A Helical Minibinder on the Effector-Binding Domain of a Paenibacillus AraC-Type Protein

The target is the AraC effector-binding domain-containing protein from Paenibacillus, and the binder is a minibinder of 94 residues.

Target sequence: MPSQEPAIVELPELHLIGLSVTSVHSRHDPDRVAAMKREFFERRGEIPNPLHPDRYISPHFSTSVLFTYLICMEVSELSAIPEGMLGFTVPARRYVGTKSPTDPYLVIHNYLRANGLQADPKSLALEVYSFANPEWPAETDVYVPLLG

Starting binder sequence: MKKYEGDYVKVEIDEDNNVKITVYSKLFPDLYNNALDTLRDLRSIALHSGPSLEGLKIDFENLEEQIEDVTAKNEYNPKTGLLKAEIEFKIKKQ

In silico complex, binder last:
């Protein structure tokens, strides 16, 4: 699959419900991530009024020490959070978005450099998957938040 | 047990270097950035205005290599829009 050209996109405010796992940045445990994904796939039917029932969103971010990865569905409002799940809002903002069969983060990195743009390291990057075909990276839309 | 409590953050460290950080914010990544920034600032606070960290051998330049057993619990209050995190971990003794 050829890469899509990166583009600046503005996404609206998102309301997300899902699960998270936090680990030391350099020593993540893939079994914990797999367990979280398994729980999410078993429990996704508990999430009320999903806006896009055929897809899920995995936000992630790092601090200097910790890495947090989430798996969520977008909802119209955050009024009923299932037990043990987290609800939160992602502000409306600009991203650089792409889909790449090999390395979407490298594609976005090169685009930012070529255009004099900066990512916001303190905000969530977003990975959008289809439940039917959640292949990384070929079938994943990736959004990196822009500074500002 | 050593404790620091600010307006939106609480840090508790026991004699075995088990750390619990309770933090509030409106933005999800801020919870974790603020938690770690507070932990790093405690040495400066303790030397000048706060509880002492004397006896704790924490290498703040290599903190990532010292942290283990990380867990985090997050909550959201829909009435206020405020997020809460309880982040727990152990810092290895040197």
């Amino acid at each position: 699959m050829p890469s899509q050209e990166p583009a600046i996109v503005e996404l609206p405010e998102l309301h997300l419900i899902g699960l998270s796992v936090t680990s030391v940045h350099s020593r993540h445990d893939p079994d914990r991530v797999a367990a979280m994904k398994r729980e999410f796939f078993e429990r996704r039917g508990e999430i009320p009024n999903p806006l896009h029932p055929d897809r899920y969103i995995s936000p992630h971010f790092s601090t200097s020490v910790l890495f947090t990865y989430l798996i969520c569905m977008e909802v119209s409002e955050l009024s009923a959070i299932p037990e043990g799940m987290l609800g939160f809002t992602v502000p409306a903002r600009r991203y650089v978005g792409t889909k790449s069969p090999t390395d979407p983060y490298l594609v976005i990195h090169n685009y930012l450099r070529a255009n004099g743009l900066q990512a916001d390291p303190k905000s969530l990057a977003l990975e959008v998957y289809s439940f039917a075909n959640p292949e990384w990276p070929a079938e994943t839309d990736v959004y990196v938040p822009l500074l500002g | 047990m050593k404790k620091y409590e600010g307006d939106y953050v609480k840090v508790e460290i026991d004699e075995d270097n088990n750390v619990k950080i309770t933090v509030y914010s409106k933005l999800f990544p801020d919870l974790y950035n603020n938690a770690l920034d507070t932990l790093r600032d405690l040495r400066s606070i303790a030397l000048h205005s706060g509880p002492s960290l004397e006896g704790l051998k924490i290498d703040f330049e290599n903190l990532e290599e010292q942290i283990e057993d990380v867990t985090a619990k997050n909550e959201y209050n829909p009435k206020t829009g405020l997020l809460k995190a309880e982040i727990e971990f152990k810092i290895k003794k040197q």

The structures described here are models, and whether each replacement helped, hurt or made no difference was likewise computed, not measured.

The site on the target is a mostly nonpolar surface with a polar rim. Strand residues F61, L66, T68, L70, L86 and F88 form its greasy center. S20, T22, S23 and V24 lie on another strand stretch, R27 and R32 add positive charge, and K122, S123 and L124 form a loop at one edge. In the starting model, the binder's first helix supplies F28, P29, Y32, L36 and R40, with L27 just before it. A loop carrying E64 and I67 and a strand carrying V70, N74 and Y76 complete most of the contact. This starting binder is the first reference.

The first design carried F28E and E75L. In the reference, the binder's F28 packed against the target's F61, T68, L70, L86 and F88, while E75 made only slight contact with L86. The design was predicted to bind far worse, and the model gave no reliable placement for either new side chain. A likely reason is that E28 brought a negative charge to a largely nonpolar pocket. The reference was unchanged.

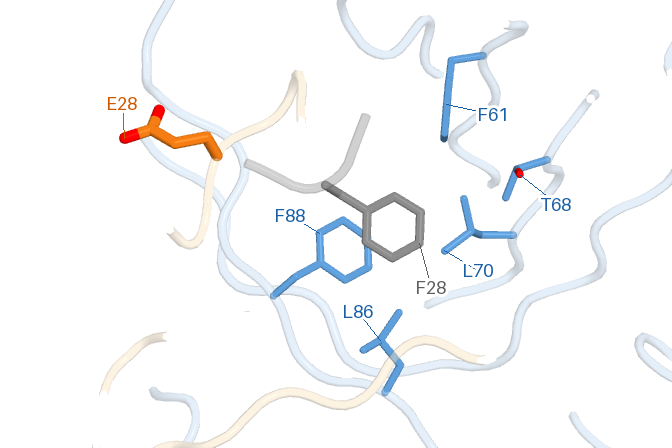
F28E laid onto the earlier design's pose, with the old side chain gray, the new one orange and target residues F61, T68, L70, L86 and F88 blue. These views use one predicted model apiece and draw its polar contacts as dashes; the discussion ignores those that don't recur across predictions.

Next came I67Q with A72Y. I67 packed on the target's V24 and its backbone hydrogen-bonded to R27; A72 lightly touched T22. This design underperformed the reference by a wide margin in silico, again without a dependable pose. Glutamine is polar where isoleucine met a nonpolar valine, and tyrosine is much larger than alanine, so either change may have contributed. The starting binder remained the reference.

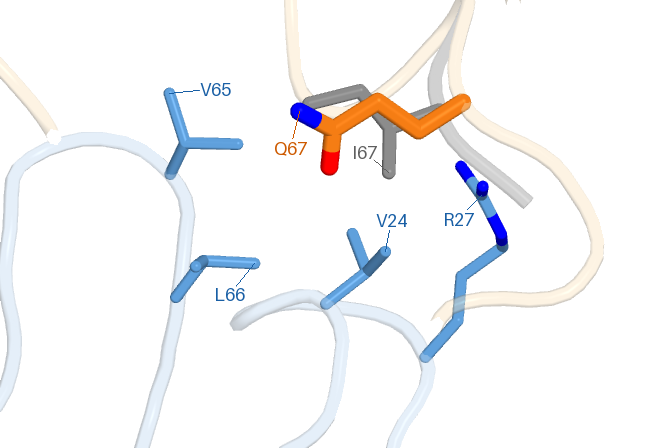
I67Q laid onto the earlier design's pose, with target residues V24, R27, V65 and L66.

Another design combined N33S, L83R and I87T. N33 sat lightly against the target's T63 and K122, L83 packed on F88, and I87 brushed L66. The prediction was much worse than for the reference, and the interface could not be placed with confidence. The arginine, charged where leucine had met an aromatic ring, is a plausible cause, though the three edits were not separated. None was kept.

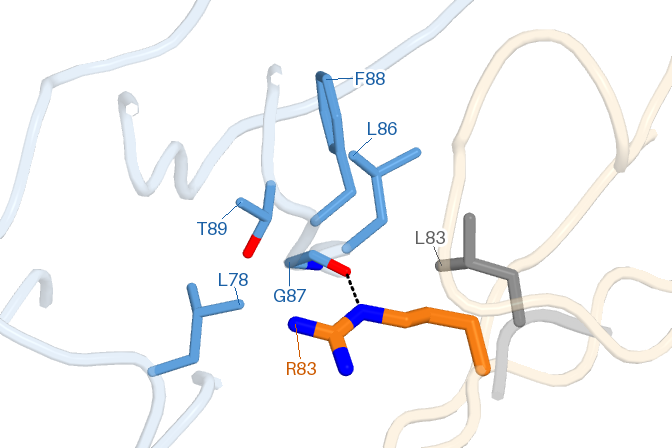
L83R, with target residues L78, L86, G87, F88 and T89.

The following design paired P29M with E75I. P29 packed on F61, K122, S123 and L124 of the target, and E75 again made only slight contact with L86. It was predicted to bind far worse than the reference. Yet M29 kept all four of proline's contacts and V70 gained packing on V24; the losses were F28's packing on F61 and E75's faint touch. These contacts do not account for so large a drop. The reference stood.

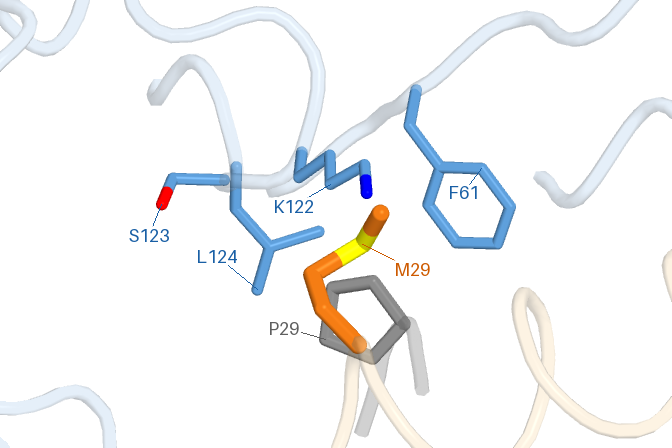
P29M, with target residues F61, K122, S123 and L124.

Then R40K and E64K were made together. R40 hydrogen-bonded to the target's S64, while E64 packed on V24 and V65 and hydrogen-bonded to S26, including its backbone. The design underperformed in silico, by a clear but not extreme margin. K40 held no steady contact, K64 kept only a backbone hydrogen bond to R27, and L36 lost L66. Reversing the charge at position 64, close to the target's positive R27, may have been unfavorable. Both replacements were dropped.

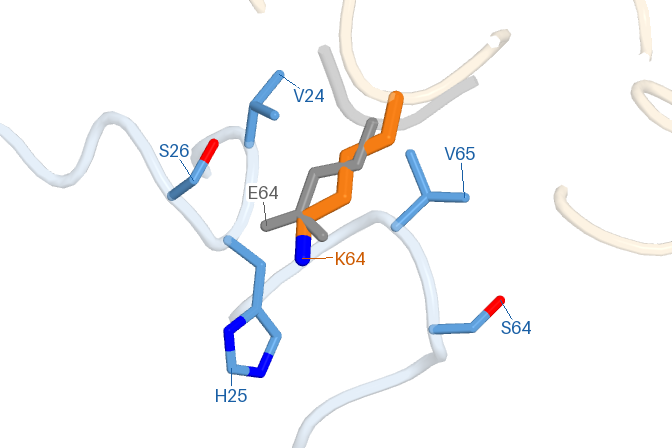
E64K, with target residues V24, H25, S26, S64 and V65.

L27V and F28E formed the next design. L27 packed on the target's P91, and F28 filled the pocket already described. The pair fell far below the reference in the predictions, with no trustworthy pose. The charge at position 28 is again a reasonable suspect, while the effect of the smaller valine cannot be read from this pair. The starting binder was retained.

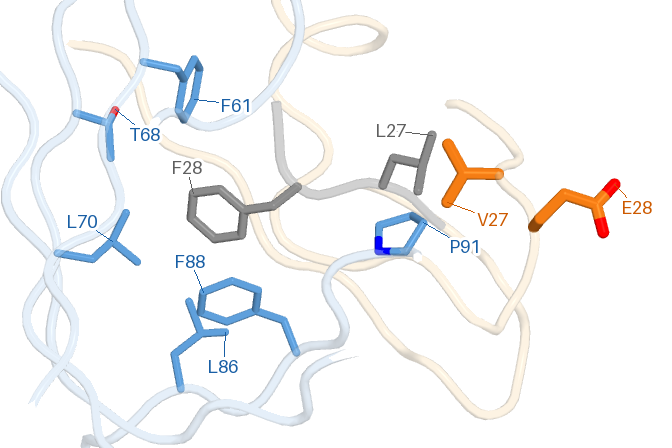
L27V and F28E laid onto the earlier design's pose, with target residues F61, T68, L70, L86, F88 and P91.

P29N was then joined to V70K. P29 lay against F61, K122, S123 and L124, and V70 packed on the target's T22 and L66. This design too was predicted to bind far worse, and its interface was not confidently modelled. Lysine places a charge where valine had met the nonpolar L66, which may explain part of the loss. The reference did not change.

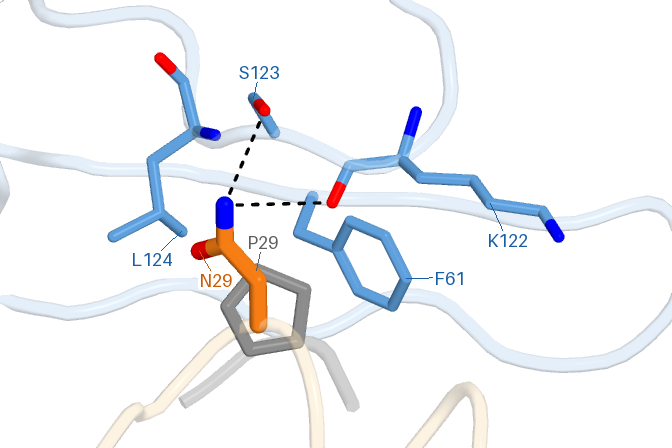
P29N, with target residues F61, K122, S123 and L124.

The next design held G6K and Y32F. G6 had no steady contact with the target; Y32 packed on T22 and F61. It outperformed the reference by a large margin in silico. F32 kept both contacts and added L66 and T68. N33 now packed on F61, the backbone of E68 hydrogen-bonded to R27, and D69 formed a salt bridge with the target's R32. In exchange, F28 lost F61, R40 lost S64, and E64 lost its bond to the S26 backbone. Removing a polar hydroxyl probably suited this mostly nonpolar patch, although K6, which touched nothing, was not tested apart. Both replacements were carried forward in the new reference.

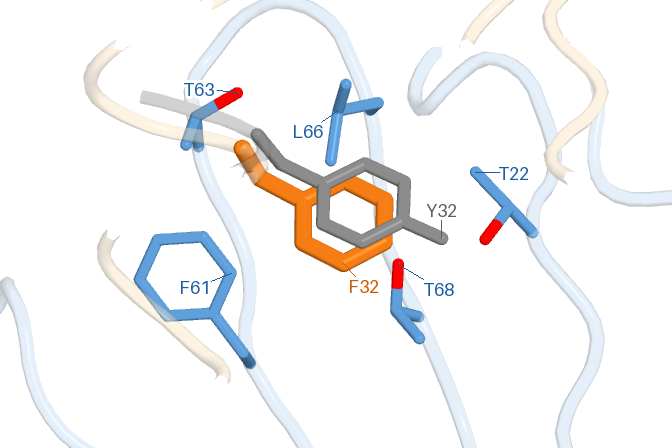
Y32F, with target residues T22, F61, T63, L66 and T68.

On that background came A46D, E64S and Y76F. A46 touched nothing steadily, E64 now packed on V65, and Y76 packed on the target's L78 and G87. The design was predicted to bind worse. F76 kept both of tyrosine's contacts, but S64 made only slight ones. L63 gained V65 and I67 gained V24, while F32 and L36 both lost L66 and E68 lost its bond to R27. Serine's shorter, uncharged side chain may have weakened the loop's hold. The reference kept its original residues at all three positions.

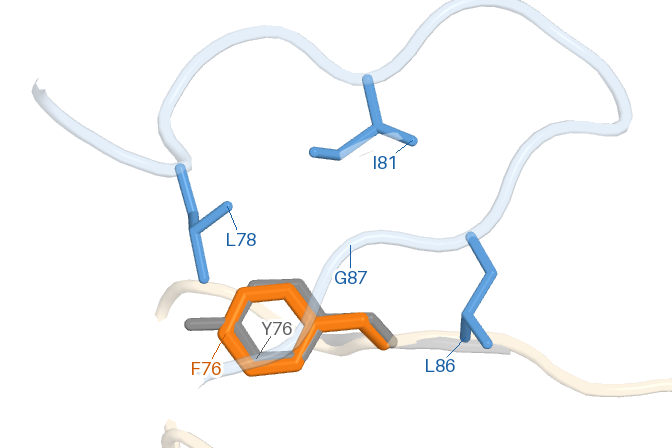
Y76F, with target residues L78, I81, L86 and G87.

F32N, N33E and Y76W were introduced together next. F32 packed on T22, F61, L66 and T68, N33 on F61 and K122, and Y76 on L78 and G87. The outcome was a much worse prediction, with no dependable placement of the new side chains. Small, polar asparagine is a poor substitute for an aromatic ring on this patch, which may be the main fault, but the other two edits could also have contributed. The reference was unaltered.

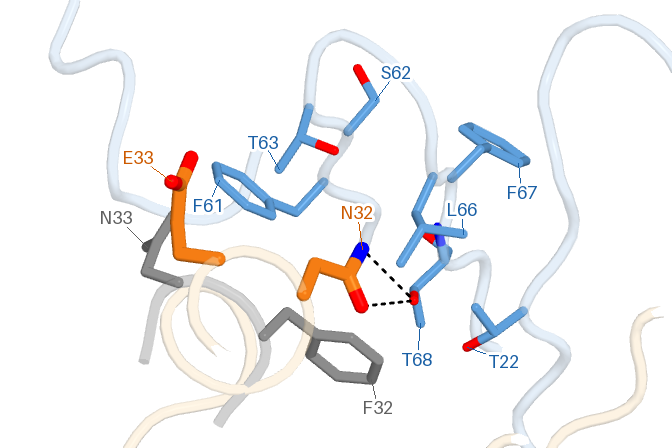
F32N and N33E, with target residues T22, F61, S62, T63, L66, F67 and T68.

A further design contained L27G, F32L and E64D. L27 packed on P91, F32 on its four-residue patch, and E64 on V65. It underperformed by a wide margin in silico. G27 lost P91, L32 lost T22 but kept F61, L66 and T68, and D64 kept V65. I67, V70 and Y76 each gained a contact, while F28 lost L86 and F89 lost L66. Glycine has no side chain with which to replace leucine's packing, a likely part of the loss. None of the three was adopted.

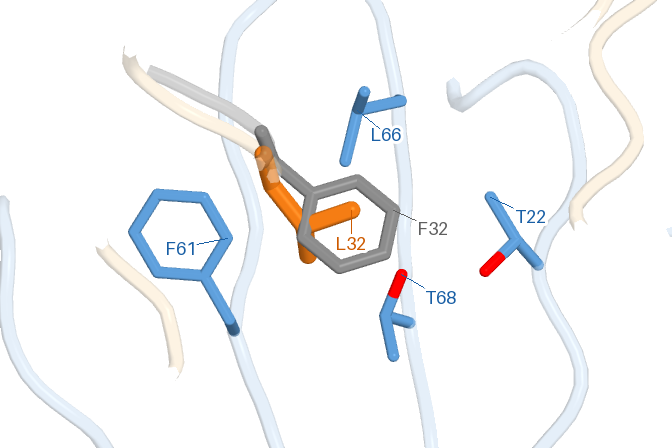
F32L, with target residues T22, F61, L66 and T68.

P29Y, D69F and N74M followed. P29 packed on F61, S123 and L124, D69 formed its salt bridge with the target's R32, and N74 hydrogen-bonded to S20 and packed on L86. The design was predicted to bind worse than the reference. Y29 met only K122, F69 packed on R32 without the salt bridge, and M74 kept L86 but not S20. I67, V70 and Y76 made new contacts, while N33 lost F61 and A72 lost T22. The loss of an opposite-charge pairing at position 69 may have mattered. The reference was kept.

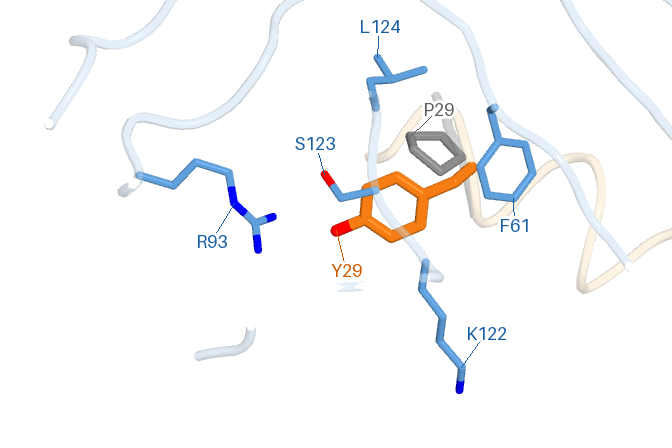
P29Y, with target residues F61, R93, K122, S123 and L124.

The next pair was L36M and Y76T. L36 packed on the target's T63, V65 and L66, and Y76 on L78 and G87. The predictions placed this design level with the reference. M36 retained all three contacts, as might be expected of another flexible nonpolar side chain. T76 lost L78 but packed on I81 and G87 and hydrogen-bonded to the backbone of G87. F28 regained F61 and V70 gained S23, while F32 lost L66 and T68 and N33 lost F61. With no gain, neither replacement was carried forward.

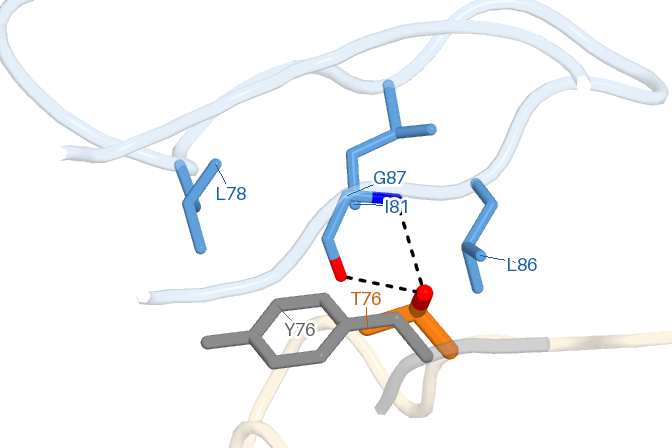
Y76T, with target residues L78, I81, L86 and G87.

L27E, F32Y and T71E were then combined. L27 packed on P91, F32 on T22, F61, L66 and T68, and T71 lightly touched T22 and the target's R32. The design was predicted to bind far worse. E27 only grazed P91, Y32 kept T22 and F61 but not L66 or T68, and E71 only brushed R32. F28, R40 and E64 gained contacts, but N33 lost F61, E68 lost R27 and D69 lost its salt bridge. The returning hydroxyl at position 32 may again have been unwelcome, though three edits share the result. The reference remained in place.

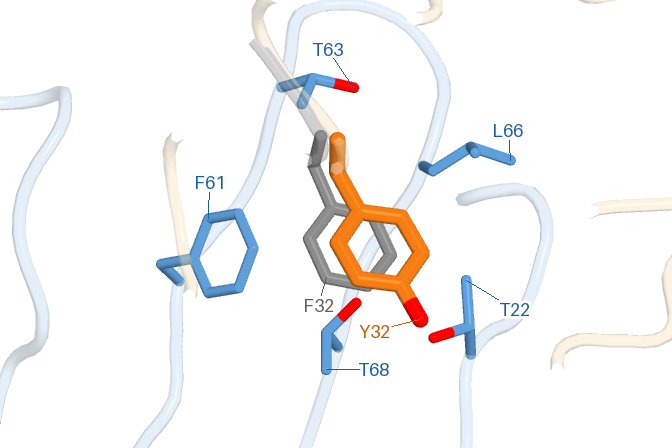
F32Y, with target residues T22, F61, T63, L66 and T68.

Y8N, N33I and N74E made up the next design. Y8 had no steady contact, N33 packed on F61 and K122, and N74 hydrogen-bonded to S20 and packed on L86. This design outperformed the reference in silico, by a plain margin. I33 and E74 preserved the contacts of the residues they replaced, P29 gained K122, and F89 lost L66. Isoleucine is a better nonpolar partner for F61 than asparagine, a possible source of the gain, but the three effects were not isolated. All three replacements entered the new reference.

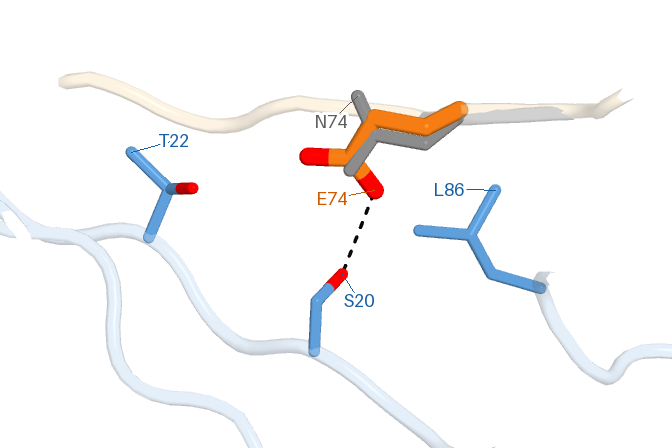
N74E, with target residues S20, T22 and L86.

F28W and E68Q came next. F28 packed on T68, L70, L86, F88 and L124, and the backbone of E68 hydrogen-bonded to R27. The design was predicted to bind far worse. W28 kept all five contacts and added S20, and R40 regained S64. However, Q68 lost R27, F32 lost L66 and T68, and D69 lost its salt bridge. The bulkier tryptophan may have disturbed its neighbors, but E68Q cannot be excluded as a cause. Neither edit was kept.

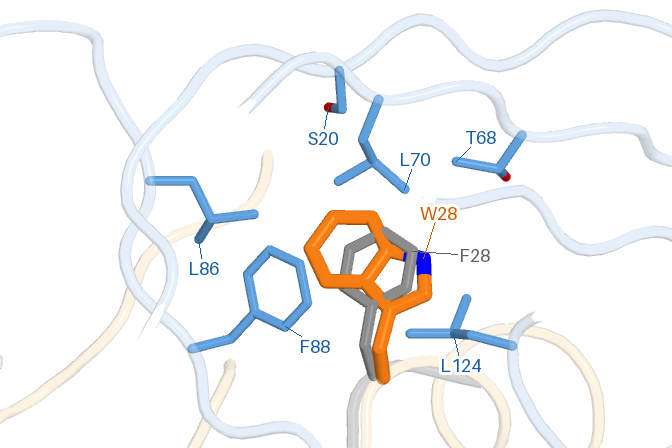
F28W, with target residues S20, T68, L70, L86, F88 and L124.

The last design brought together F28T, D69H and E75P. F28 filled the same pocket, D69 paired with the target's R32, and E75 lightly touched L86. It fell far short of the reference in the predictions, and the binder shifted on the target. T28 made only slight contact with F61 and K122, H69 had no steady contact, and P75 packed on G87. L27 left P91 for F61, L70 and F88, while P29 lost S123 and L124. Threonine is too small to replace phenylalanine's packing, which may have helped L27 move into the vacated space. The reference stood.

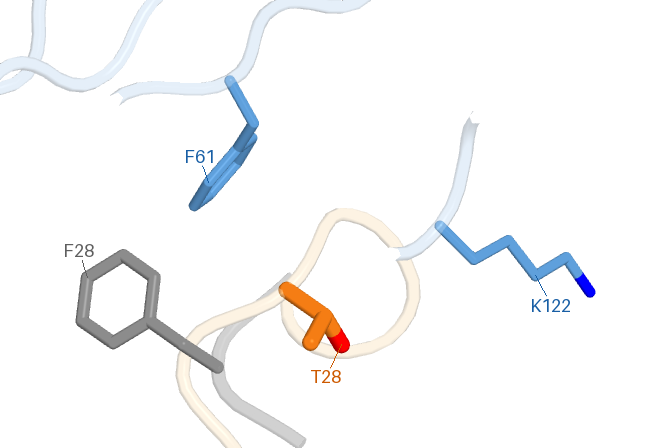
F28T, with the old binder laid onto the new pose and target residues F61 and K122.

The best design overall is therefore the starting binder with G6K, Y8N, Y32F, N33I and N74E. It is predicted to bind far better than the starting binder, through a confidently modelled interface.

Final binder sequence: MKKYEKDNVKVEIDEDNNVKITVYSKLFPDLFINALDTLRDLRSIALHSGPSLEGLKIDFENLEEQIEDVTAKEEYNPKTGLLKAEIEFKIKKQ

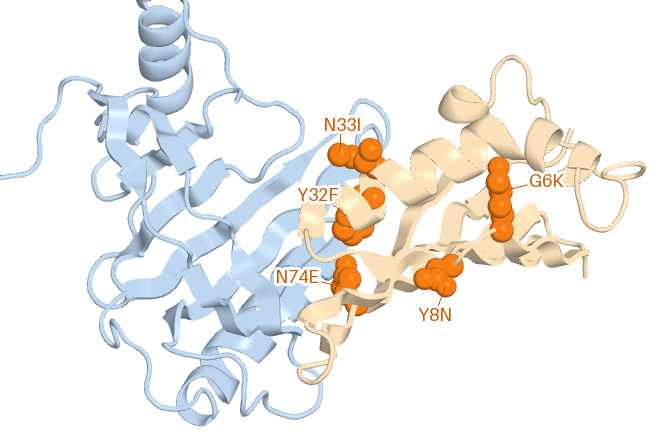
The whole final complex, with the target pale blue, the binder pale orange and the side chains that differ from the start shown as orange spheres.

What this target wants, as far as the predictions show, is a nonpolar helix face framed by well-placed polar contacts. Position 28 sits at the center and favors phenylalanine: designs with glutamate, threonine or tryptophan there all fared far worse, though each had other edits. Position 32 also favors phenylalanine, which packs on T22, F61, L66 and T68; designs with asparagine, leucine or tyrosine in its place fell well behind. Beside it, isoleucine at 33 belongs to the best design, and position 36 appears to accept leucine or methionine. Leucine at 27, against P91, and proline at 29, near F61 and the K122 to L124 loop, were never replaced without loss, but always in company, so their own weight is uncertain.

Around this core, the predictions favor an acidic residue at 69, facing the target's R32, and glutamate at 64, near V65. At 74, glutamate keeps both the hydrogen bond to S20 and the packing on L86. Position 76 is less clear: threonine came out level, while phenylalanine and tryptophan appeared only in weaker designs. The main things to avoid are charges facing the nonpolar patch, small or polar stand-ins for the two phenylalanines, and the assumption that preserved contacts guarantee a better prediction, since methionine at 29 kept every one of proline's contacts in a design that still fared far worse.